# Tuning an antibody Fv against HigA

The target was the bacterial killer suppression protein HigA.

Target sequence: MDVNFKSKKLKKVCESMKELQKNFGRQCARKIARRLEVLVSADNLEHVPHTPPERCHQLTQDKDELFAVDVEKQWRIIFIPDHNPIPRKKDGGIDKEKITSIVITDICEDYHR

Starting Fv, numbered sequentially along each chain: VH: QVQLVQSGAEVKKPGSSVKVSCKASGYTFTDYDIHWVRQAPGQGLEWMGWININNGRTQYNEKFKGRVTITADKSTSTAYMELSSLRSEDTAVYYCARRNNGFQYWGQGTTVTVSS VL: DIQMTQSPSSLSASVGDRVTITCKASQNYYFSPAWYQQKPGKAPKSLISSDNRLASGVPSRFSGSGSGTDFTLTISSLQPEDFATYFCQQRLFTPYTFGQGTKVEIK

This is the structural model for those sequences.
């Protein structure tokens, strides 16, 4: 998929393993890099594994347009479809097969809602 | 089958503009971004920018910032790249491409020659 | 910006030869690059698109490898249809950048 970053700061942090390690530590940085490769390599959002280790899932309740992939423990990469309107199925669910562009908004420790 | 068909070759004078078209077929046009890549004679490939067809958002290579405009017409399934203030070094083949996992679908190329 | 530098710029080889093309990133680019083949007068063709996986319909004699800053495209046994120019591309961070190309010619 085409992957963009919400901010120049986030993009700069992700651009090199050195910056990733500085911000997240060596182990977490390697996993972040692996998850980014999966996101870029997927043809569409349906092709991003919903099984471990990625566990790609939609954040529900009050943020149904947000998605996450797991990094480690409670660390996640948070992103949104870069589509307007967001493609939906007849049942109102997001049509992940039609999502080919995303924006990474955060890499953060999870806060459950 | 996915096809990208580009407009024909153009000869331009320095300081003018060129607008290249890329008509898509065989898929839902709004589902995929369109990228523009150029290749000067005997040279490598240079990414110019993209458009998100769905929402019209663009990104440009800073090298071309201020001279390149990428647009799309959803009703005709056609993307456009306009390059202004043409110079002799803009002589190249210009390609549109659709990205999935890498650039799998390319237009046939449009030769733009800039000469006095 | 991440620059990609290929070597060699050209090489001469015979059918059946093992060919190796290298691509070096200007900084630790931890992500596998894409690889393309281009024949004269034609648009580029995708060879390797993700995690060193072959694109659909690409023969198994092509393979990608490497990590960090150094990446390699290998053709294990060169065939007549493989005489072309090859490009690597970094494809995560805009602006996307290509290597300058490697021309593979008949010896």
């Amino acid at each position: 998929m085409d992957v963009n970053f919400k901010s120049k700061k986030l993009k700069k942090v992700c651009e090199s393993m050195k910056e990733l390690q500085k911000n997240f530590g060596r182990q977490c940085a390697r996993k972040i890099a692996r998850r980014l490769e999966v996101l870029v390599s997927a043809d569409n959002l349906e092709h991003v594994p919903h099984t471990p280790p990625e566990r790609c899932h939609q954040l529900t309740q009050d943020k149904d347009e947000l998605f996450a992939v797991d990094v480690e423990k409670q660390w996640r990469i948070i992103f949104i479809p870069d589509h307007n309107p967001i493609p939906r199925k007849k049942d109102g669910g997001i049509d992940k097969e039609k999502i080919t562009s995303i924006v990474i908004t955060d890499i953060c420790e999870d806060y459950h809602r | 089958q996915v096809q990208l068909v580009q407009s024909g070759a153009e000869v331009k004078k320095p300081g003018s503009s060129v607008k290249v078209s890329c008509k898509a077929s065989g898929y839902t046009f709004t589902d995929y971004d369109i990228h523009w890549v150029r290749q000067a004679p005997g040279q490598g490939l240079e990414w110019m920018g993209w458009i998100n067809i769905n929402n019209g958002r663009t990104q440009y290579n800073e090298k071309f910032k201020g001279r390149v405009t990428i647009t799309a017409d959803k009703s005709t399934s056609t993307a456009y790249m306009e390059l202004s203030s043409l110079r002799s070094e803009d002589t190249a083949v210009y390609y549109c491409a659709r990205r999935n996992n890498g650039f799998q679908y390319w237009g046939q190329g449009t030769t733009v020659t800039v000469s006095s | 910006d991440i620059q990609m530098t290929q070597s060699p710029s050209s090489l001469s080889a015979s059918v059946g030869d093992r060919v190796t093309i290298t691509c070096k990133a200007s900084q630790n680019y931890y992500f596998s690059p894409a690889w393309y083949q281009q024949k004269p007068g034609k648009a580029p063709k995708s060879l390797i698109s993700s995690d060193n996986r072959l694109a659909s319909g690409v023969p198994s004699r092509f393979s990608g490898s490497g990590s960090g800053t150094d990446f390699t495209l290998t053709i294990s046994s060169l065939q007549p249809e493989d005489f072309a120019t090859y490009f690597c591309q970094q494809r995560l961070f805009t602006p996307y950048t290509f290597g300058q190309g490697t021309k593979v010619e008949i010896k």

Every structure and every change in binding described here was predicted, not measured.

## 1. Heavy-chain N54L+R57E, light-chain F31L+D51F

Taken together, these swaps appeared to disfavor predicted binding severely, and the starting design remained the baseline. Heavy-chain N54 had hydrogen-bonded to the backbone of target N84, while light-chain F31 lay against target E37. Heavy-chain R57 and light-chain D51 had formed salt bridges with target D82 and R34, respectively. The candidate could not be placed reliably. Putting glutamate where it could face D82 was a plausible liability, but no swap could be singled out.

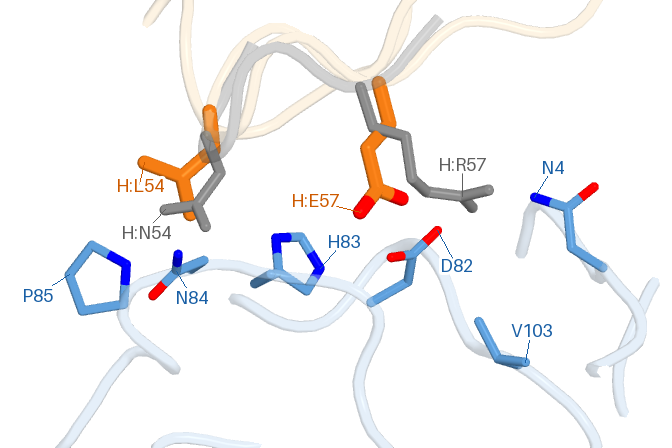
Heavy-chain N54L+R57E near target D82, H83 and N84, with old side chains in gray, new ones in orange and target residues in blue. Throughout, dashed lines are the polar contacts of just the one model drawn; the text goes by what most predictions agree on, which may be fewer bonds.

## 2. Heavy-chain D31Q+N54Y+N101Q, light-chain F93Y

Adding this set was expected to make binding much weaker, so the baseline stood. Heavy-chain D31 had paired with target K98, heavy-chain N54 and N101 had bonded to the backbone of target N84 and S41, and light-chain F93 had covered target F5, C14 and E15. Removing a charge while enlarging several side chains may have been too disruptive, though the model gave no trustworthy pose to inspect.

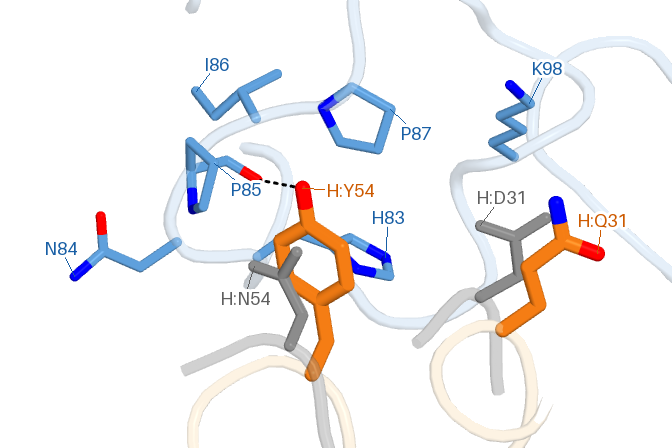
Heavy-chain N54Y and D31Q with target H83, N84 and K98.

## 3. Light-chain F93Y

Light-chain F93Y was made alone, and the predicted outcome was a decline in binding, so it was dropped. Tyrosine hydrogen-bonded to the backbone of target C14 and E15 and reached K11, but gave up phenylalanine's contact with target F5. Heavy-chain W50 also lost touch with target D2. The new polar bonds apparently did not repay the lost nonpolar contact.

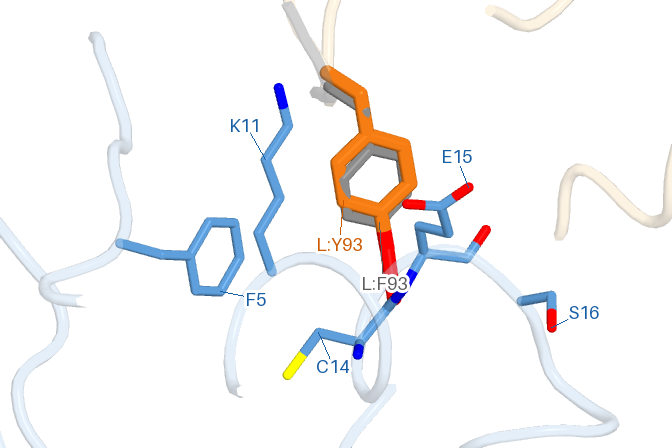
Light-chain F93Y among target F5, K11, C14 and E15.

## 4. Light-chain F93I

Predicted binding with light-chain F93I improved, making it the new baseline. Isoleucine kept target F5 and E15 and exchanged C14 for K11. Elsewhere, light-chain R53 gained a salt bridge to target D43, and light-chain D51 no longer crowded the like charge of target E37. Tyrosine had also relieved that repulsion, so the better inference was that this spot preferred a compact hydrophobic group that stayed against F5.

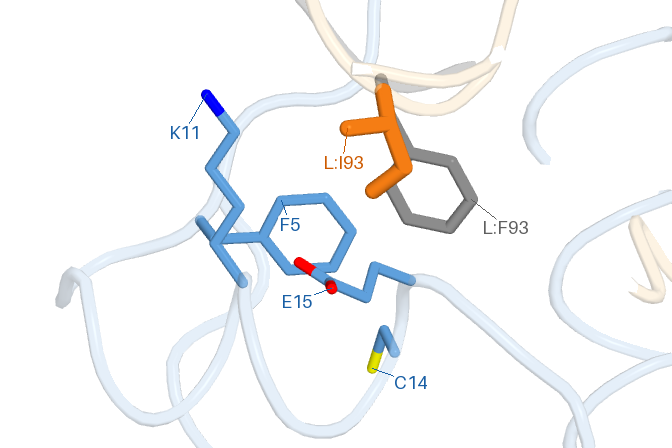
Light-chain F93I beside target F5, K11, C14 and E15.

## 5. Light-chain Y30F

If the binder took on light-chain Y30F, its predicted engagement would likely be preserved, and the baseline was left alone. The ring still rested on target M17, although contact with target A33 lapsed. The hydroxyl seemed to contribute little in this background.

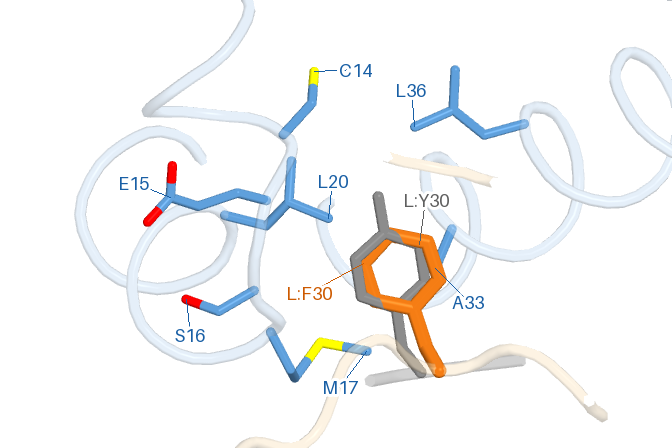
Light-chain Y30F near target M17, L20 and A33.

## 6. Light-chain Y30F+F31S+D51G+T94N

As a group, these swaps appeared strongly unfavorable for computed binding and were discarded. Light-chain F30 retained target M17 and A33, but S31 kept only target E37, losing V40. Light-chain G51 let go of target S41, and N94 merely grazed target K11, to which threonine had hydrogen-bonded. Light-chain I93 also came away from target F5 and K11. Since Y30F had been neutral alone, the damage probably came from the other swaps, which thinned the light chain's grip on the target helices.

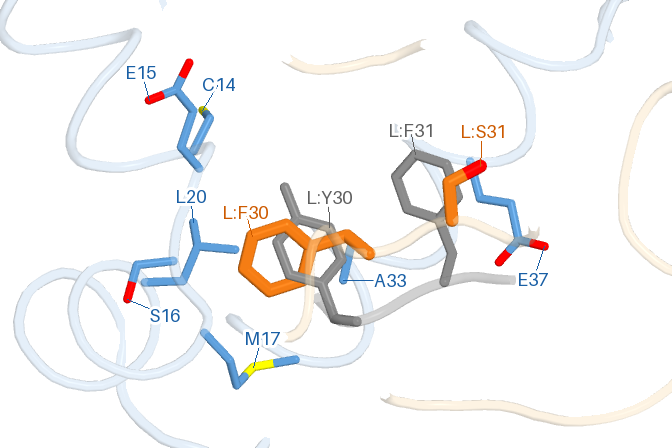
Light-chain Y30F+F31S with target M17, A33 and E37.

## 7. Heavy-chain Y32D+R57F

Adding heavy-chain Y32D+R57F was predicted to weaken binding greatly, and neither swap was kept. Heavy-chain Y32 had leaned on target T100, and R57 had paired with target D82. The candidate traded an aromatic contact for a charge and a charged contact for an aromatic ring. Either could have hurt, and its placement was too uncertain to tell.

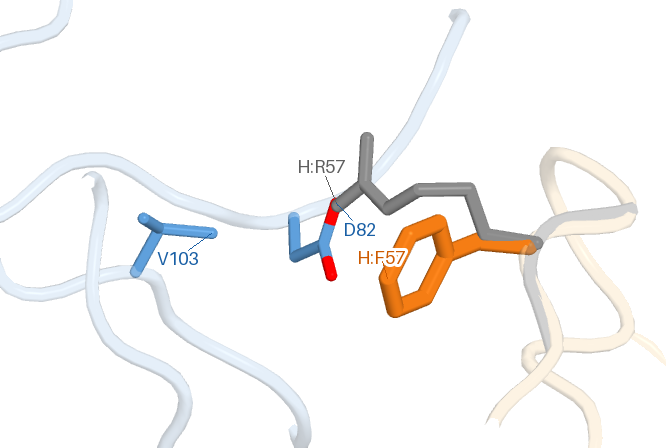
Heavy-chain R57F near target D82 and V103, with the variant laid onto the earlier design's pose.

## 8. Heavy-chain R57L

The binder received heavy-chain R57L, and the computed result was a decline in binding that left the baseline in place. The salt bridge to target D82 disappeared, and leucine found no lasting contact in return. A purely hydrophobic side chain seemed a poor neighbor for that carboxylate.

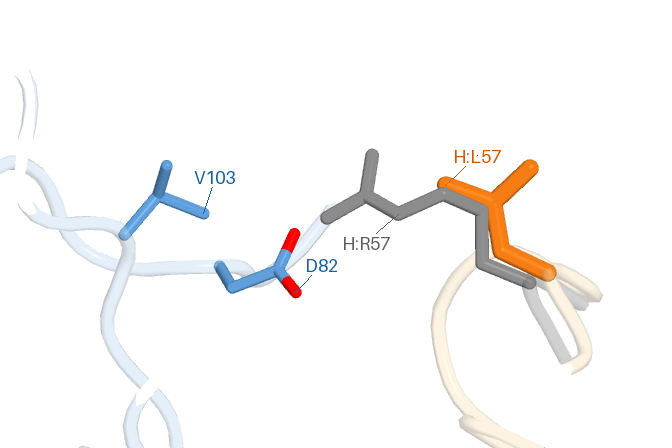
Heavy-chain R57L beside target D82 and V103.

## 9. Heavy-chain D33S+N52D

Modelled binding with heavy-chain D33S+N52D worsened, and the pair was set aside. Serine at 33 replaced an awkward like-charge approach to target D2 with a hydrogen bond. At 52, however, asparagine had bonded to both the backbone and side chain of target D82, whereas aspartate simply brought a negative charge close to it. Heavy-chain Q59 also lost its bond to target N4. N52D looked the likelier culprit, although it was not tested alone.

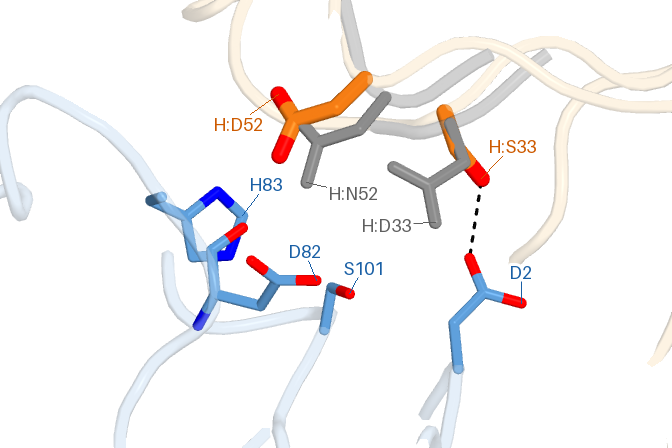
Heavy-chain D33S+N52D with target D2, D82, H83 and S101.

## 10. Heavy-chain R57F, light-chain F31A+I93T+T94W

With these swaps, the binder's predicted engagement would likely be badly impaired, so the baseline stayed. Heavy-chain R57 had supplied the bridge to target D82, light-chain F31 and I93 had covered target V40 and F5, and light-chain T94 had bonded to target K11. No dependable complex emerged. Stripping hydrophobic surface while introducing a bulky tryptophan could have spoiled the fit, but the effects were inseparable.

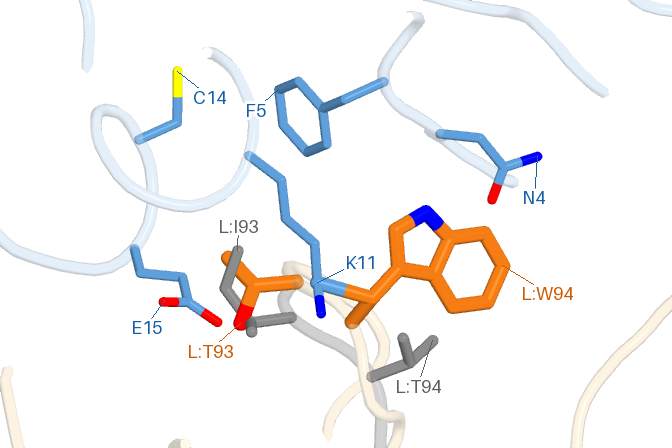
Light-chain I93T+T94W near target F5, K11 and E15.

## 11. Heavy-chain N100D, light-chain L92S

Taken as a pair, these swaps appeared neutral for predicted binding and were not carried forward. Heavy-chain position 100 stayed marginal, brushing target M1 and A42 instead of D43. Light-chain L92 had only skimmed target V3, F5, C14 and V40, while serine hydrogen-bonded to target E37. Heavy-chain N101 gained a bond to target D43, but heavy-chain D31 lost its salt bridge to target K98. Gains and losses seemed to cancel.

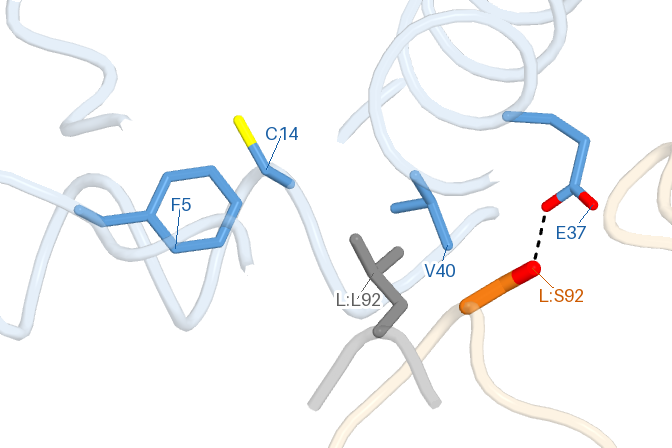
Light-chain L92S among target F5, C14, E37 and V40.

## 12. Heavy-chain R99S, light-chain F31M

Adding these swaps was expected to make binding much tighter, and the candidate became the baseline. Heavy-chain R99 had bridged to target D2 and bonded to the backbone of target M1 and V40. Serine kept only a hydrogen bond to D2, but light-chain R91 now formed a salt bridge there, perhaps using the vacated space. Meanwhile, light-chain M31 added target L36 to phenylalanine's contacts with E37 and V40, suggesting that a flexible hydrophobic chain followed this helix better. The credit could not be divided between the swaps.

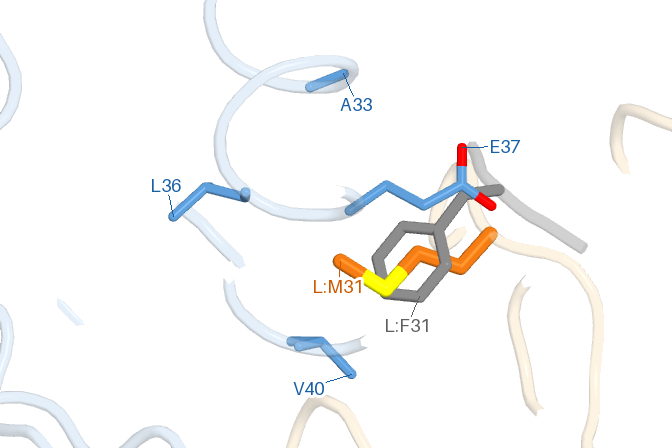
Light-chain F31M against target L36, E37 and V40.

## 13. Heavy-chain R57N

Heavy-chain R57N was introduced, and the predicted outcome was essentially no change in binding, so the baseline kept arginine. Asparagine lost the salt bridge and barely reached target D82. The bridge was therefore apparently dispensable here. Leucine's earlier cost might have reflected its nonpolar character, although that swap was made in a different background.

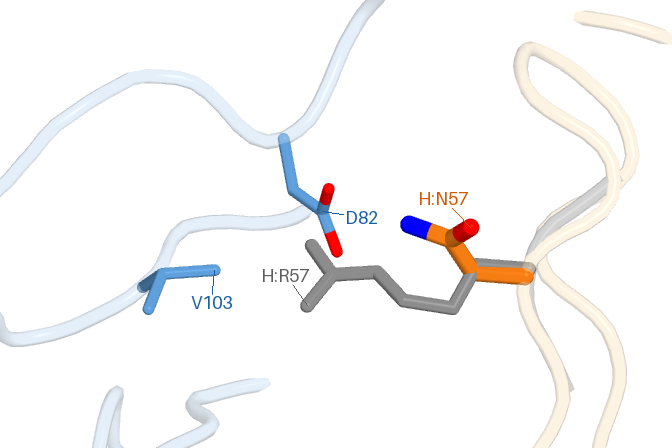
Heavy-chain R57N next to target D82 and V103.

## 14. Heavy-chain N101Y

Computed binding with heavy-chain N101Y worsened, and the swap was rejected. Tyrosine lay across target S41 and D43 but sacrificed asparagine's hydrogen bond to the S41 backbone. Light-chain R91 also lost its bond to the backbone of target V40. A large ring seemed to interfere with polar contacts at the end of this helix.

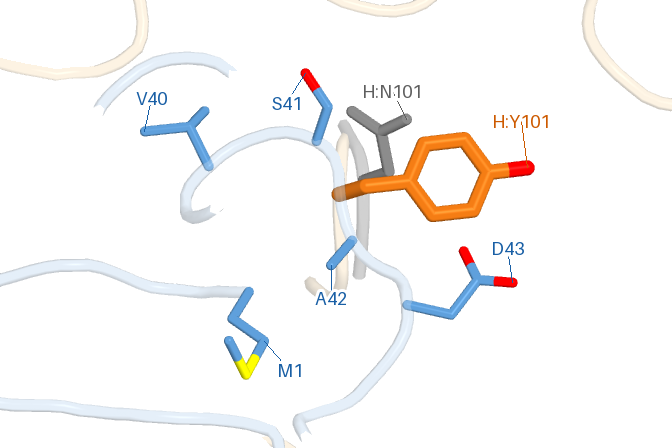
Heavy-chain N101Y near target V40, S41 and D43.

## 15. Heavy-chain D33V+N54S+N101G, light-chain Y29F

If the binder took on this set, its predicted engagement would likely be enhanced, and it became the new baseline. Heavy-chain V33 stayed against target D2 without aspartate's repulsion, at the price of a bond to target S101. Heavy-chain S54 preserved the contacts with target H83 and N84. Heavy-chain G101 gave up the bond to target S41 but bonded through its own backbone to target D43, while light-chain D51 picked up a bond to S41.

Light-chain position 29 remained peripheral to target E15 and S16, though neighboring N28 gained bonds to the backbone of target M17 and K18. Charge relief and a closer backbone approach were plausible explanations, but neither was isolated.

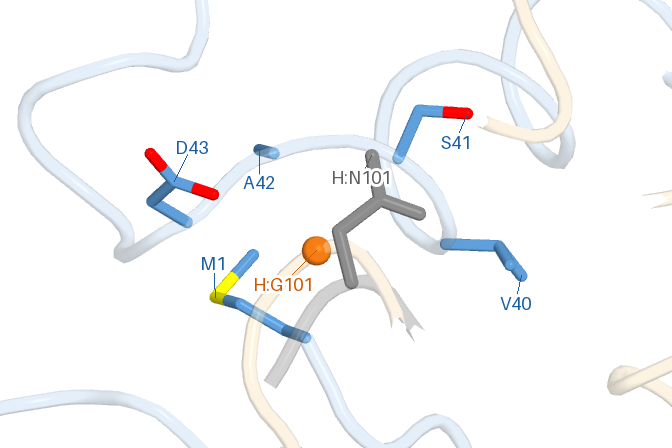
Heavy-chain N101G beside target S41, A42 and D43.

## 16. Heavy-chain S54L+S99N, light-chain R53E+R91W

Taken together, these swaps appeared to disfavor modelled binding heavily, and the baseline was retained. The Fv settled into a different pose. Heavy-chain L54 lost the bond to target N84, and heavy-chain N99 bonded to target D43 instead of D2. Light-chain E53 no longer held the backbone of target S41, while W91 scarcely met target D43, having abandoned arginine's links to D2 and V40. Losing both the serine and arginine partners of D2 may have unseated the binder.

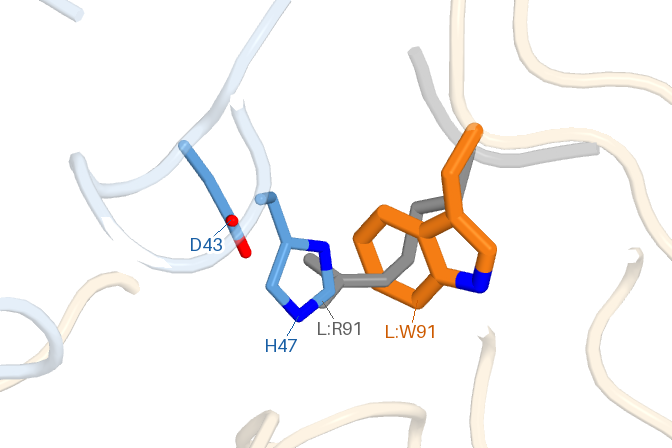
Light-chain R91W near target D43 and H47, with the old binder laid onto the new pose.

## What the predictions favored

The best design was candidate 15, carrying heavy-chain D33V+N54S+R99S+N101G and light-chain Y29F+F31M+F93I. It was predicted to bind far better than the start, with a confidently modelled interface.

Final Fv: VH: QVQLVQSGAEVKKPGSSVKVSCKASGYTFTDYVIHWVRQAPGQGLEWMGWINISNGRTQYNEKFKGRVTITADKSTSTAYMELSSLRSEDTAVYYCARSNGGFQYWGQGTTVTVSS VL: DIQMTQSPSSLSASVGDRVTITCKASQNFYMSPAWYQQKPGKAPKSLISSDNRLASGVPSRFSGSGSGTDFTLTISSLQPEDFATYFCQQRLITPYTFGQGTKVEIK

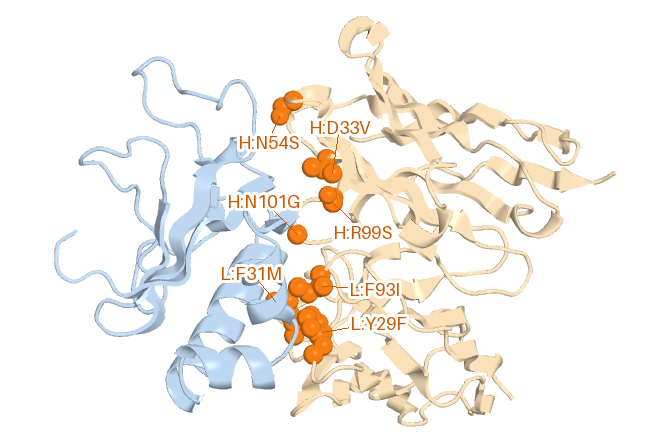
The whole final complex, with the target in pale blue, the binder in pale orange and side chains that differ from the start as orange spheres.

Around target D2, the predictions favored a positive partner at light-chain R91, hydrogen bonds from heavy-chain H35 and S99, and an uncharged residue at heavy-chain 33. Target D82 to N84 suited small polar groups at heavy-chain 52, 54 and 55, with arginine or asparagine at 57. Heavy-chain D31 and Y32 held target K98 and T100.

The light chain supplied most of the hydrophobic fit: isoleucine at 93 against target F5, methionine at 31 along target L36 to V40, and an aromatic ring at 30 over target M17. Beside these, light-chain T94 hydrogen-bonded to target K11.

The features to avoid were acidic groups facing target D2 or D82, hydrophobic residues at heavy-chain 57, tyrosine at light-chain 93, and bulk at heavy-chain 101 beside target S41 and D43. Of these preferences, those at light-chain 93 and heavy-chain 57 and 101 had the firmest support, from single swaps. Overall, the predictions favored compact side chains that kept the hydrophobic contacts while leaving room for hydrogen bonds to the target's backbone.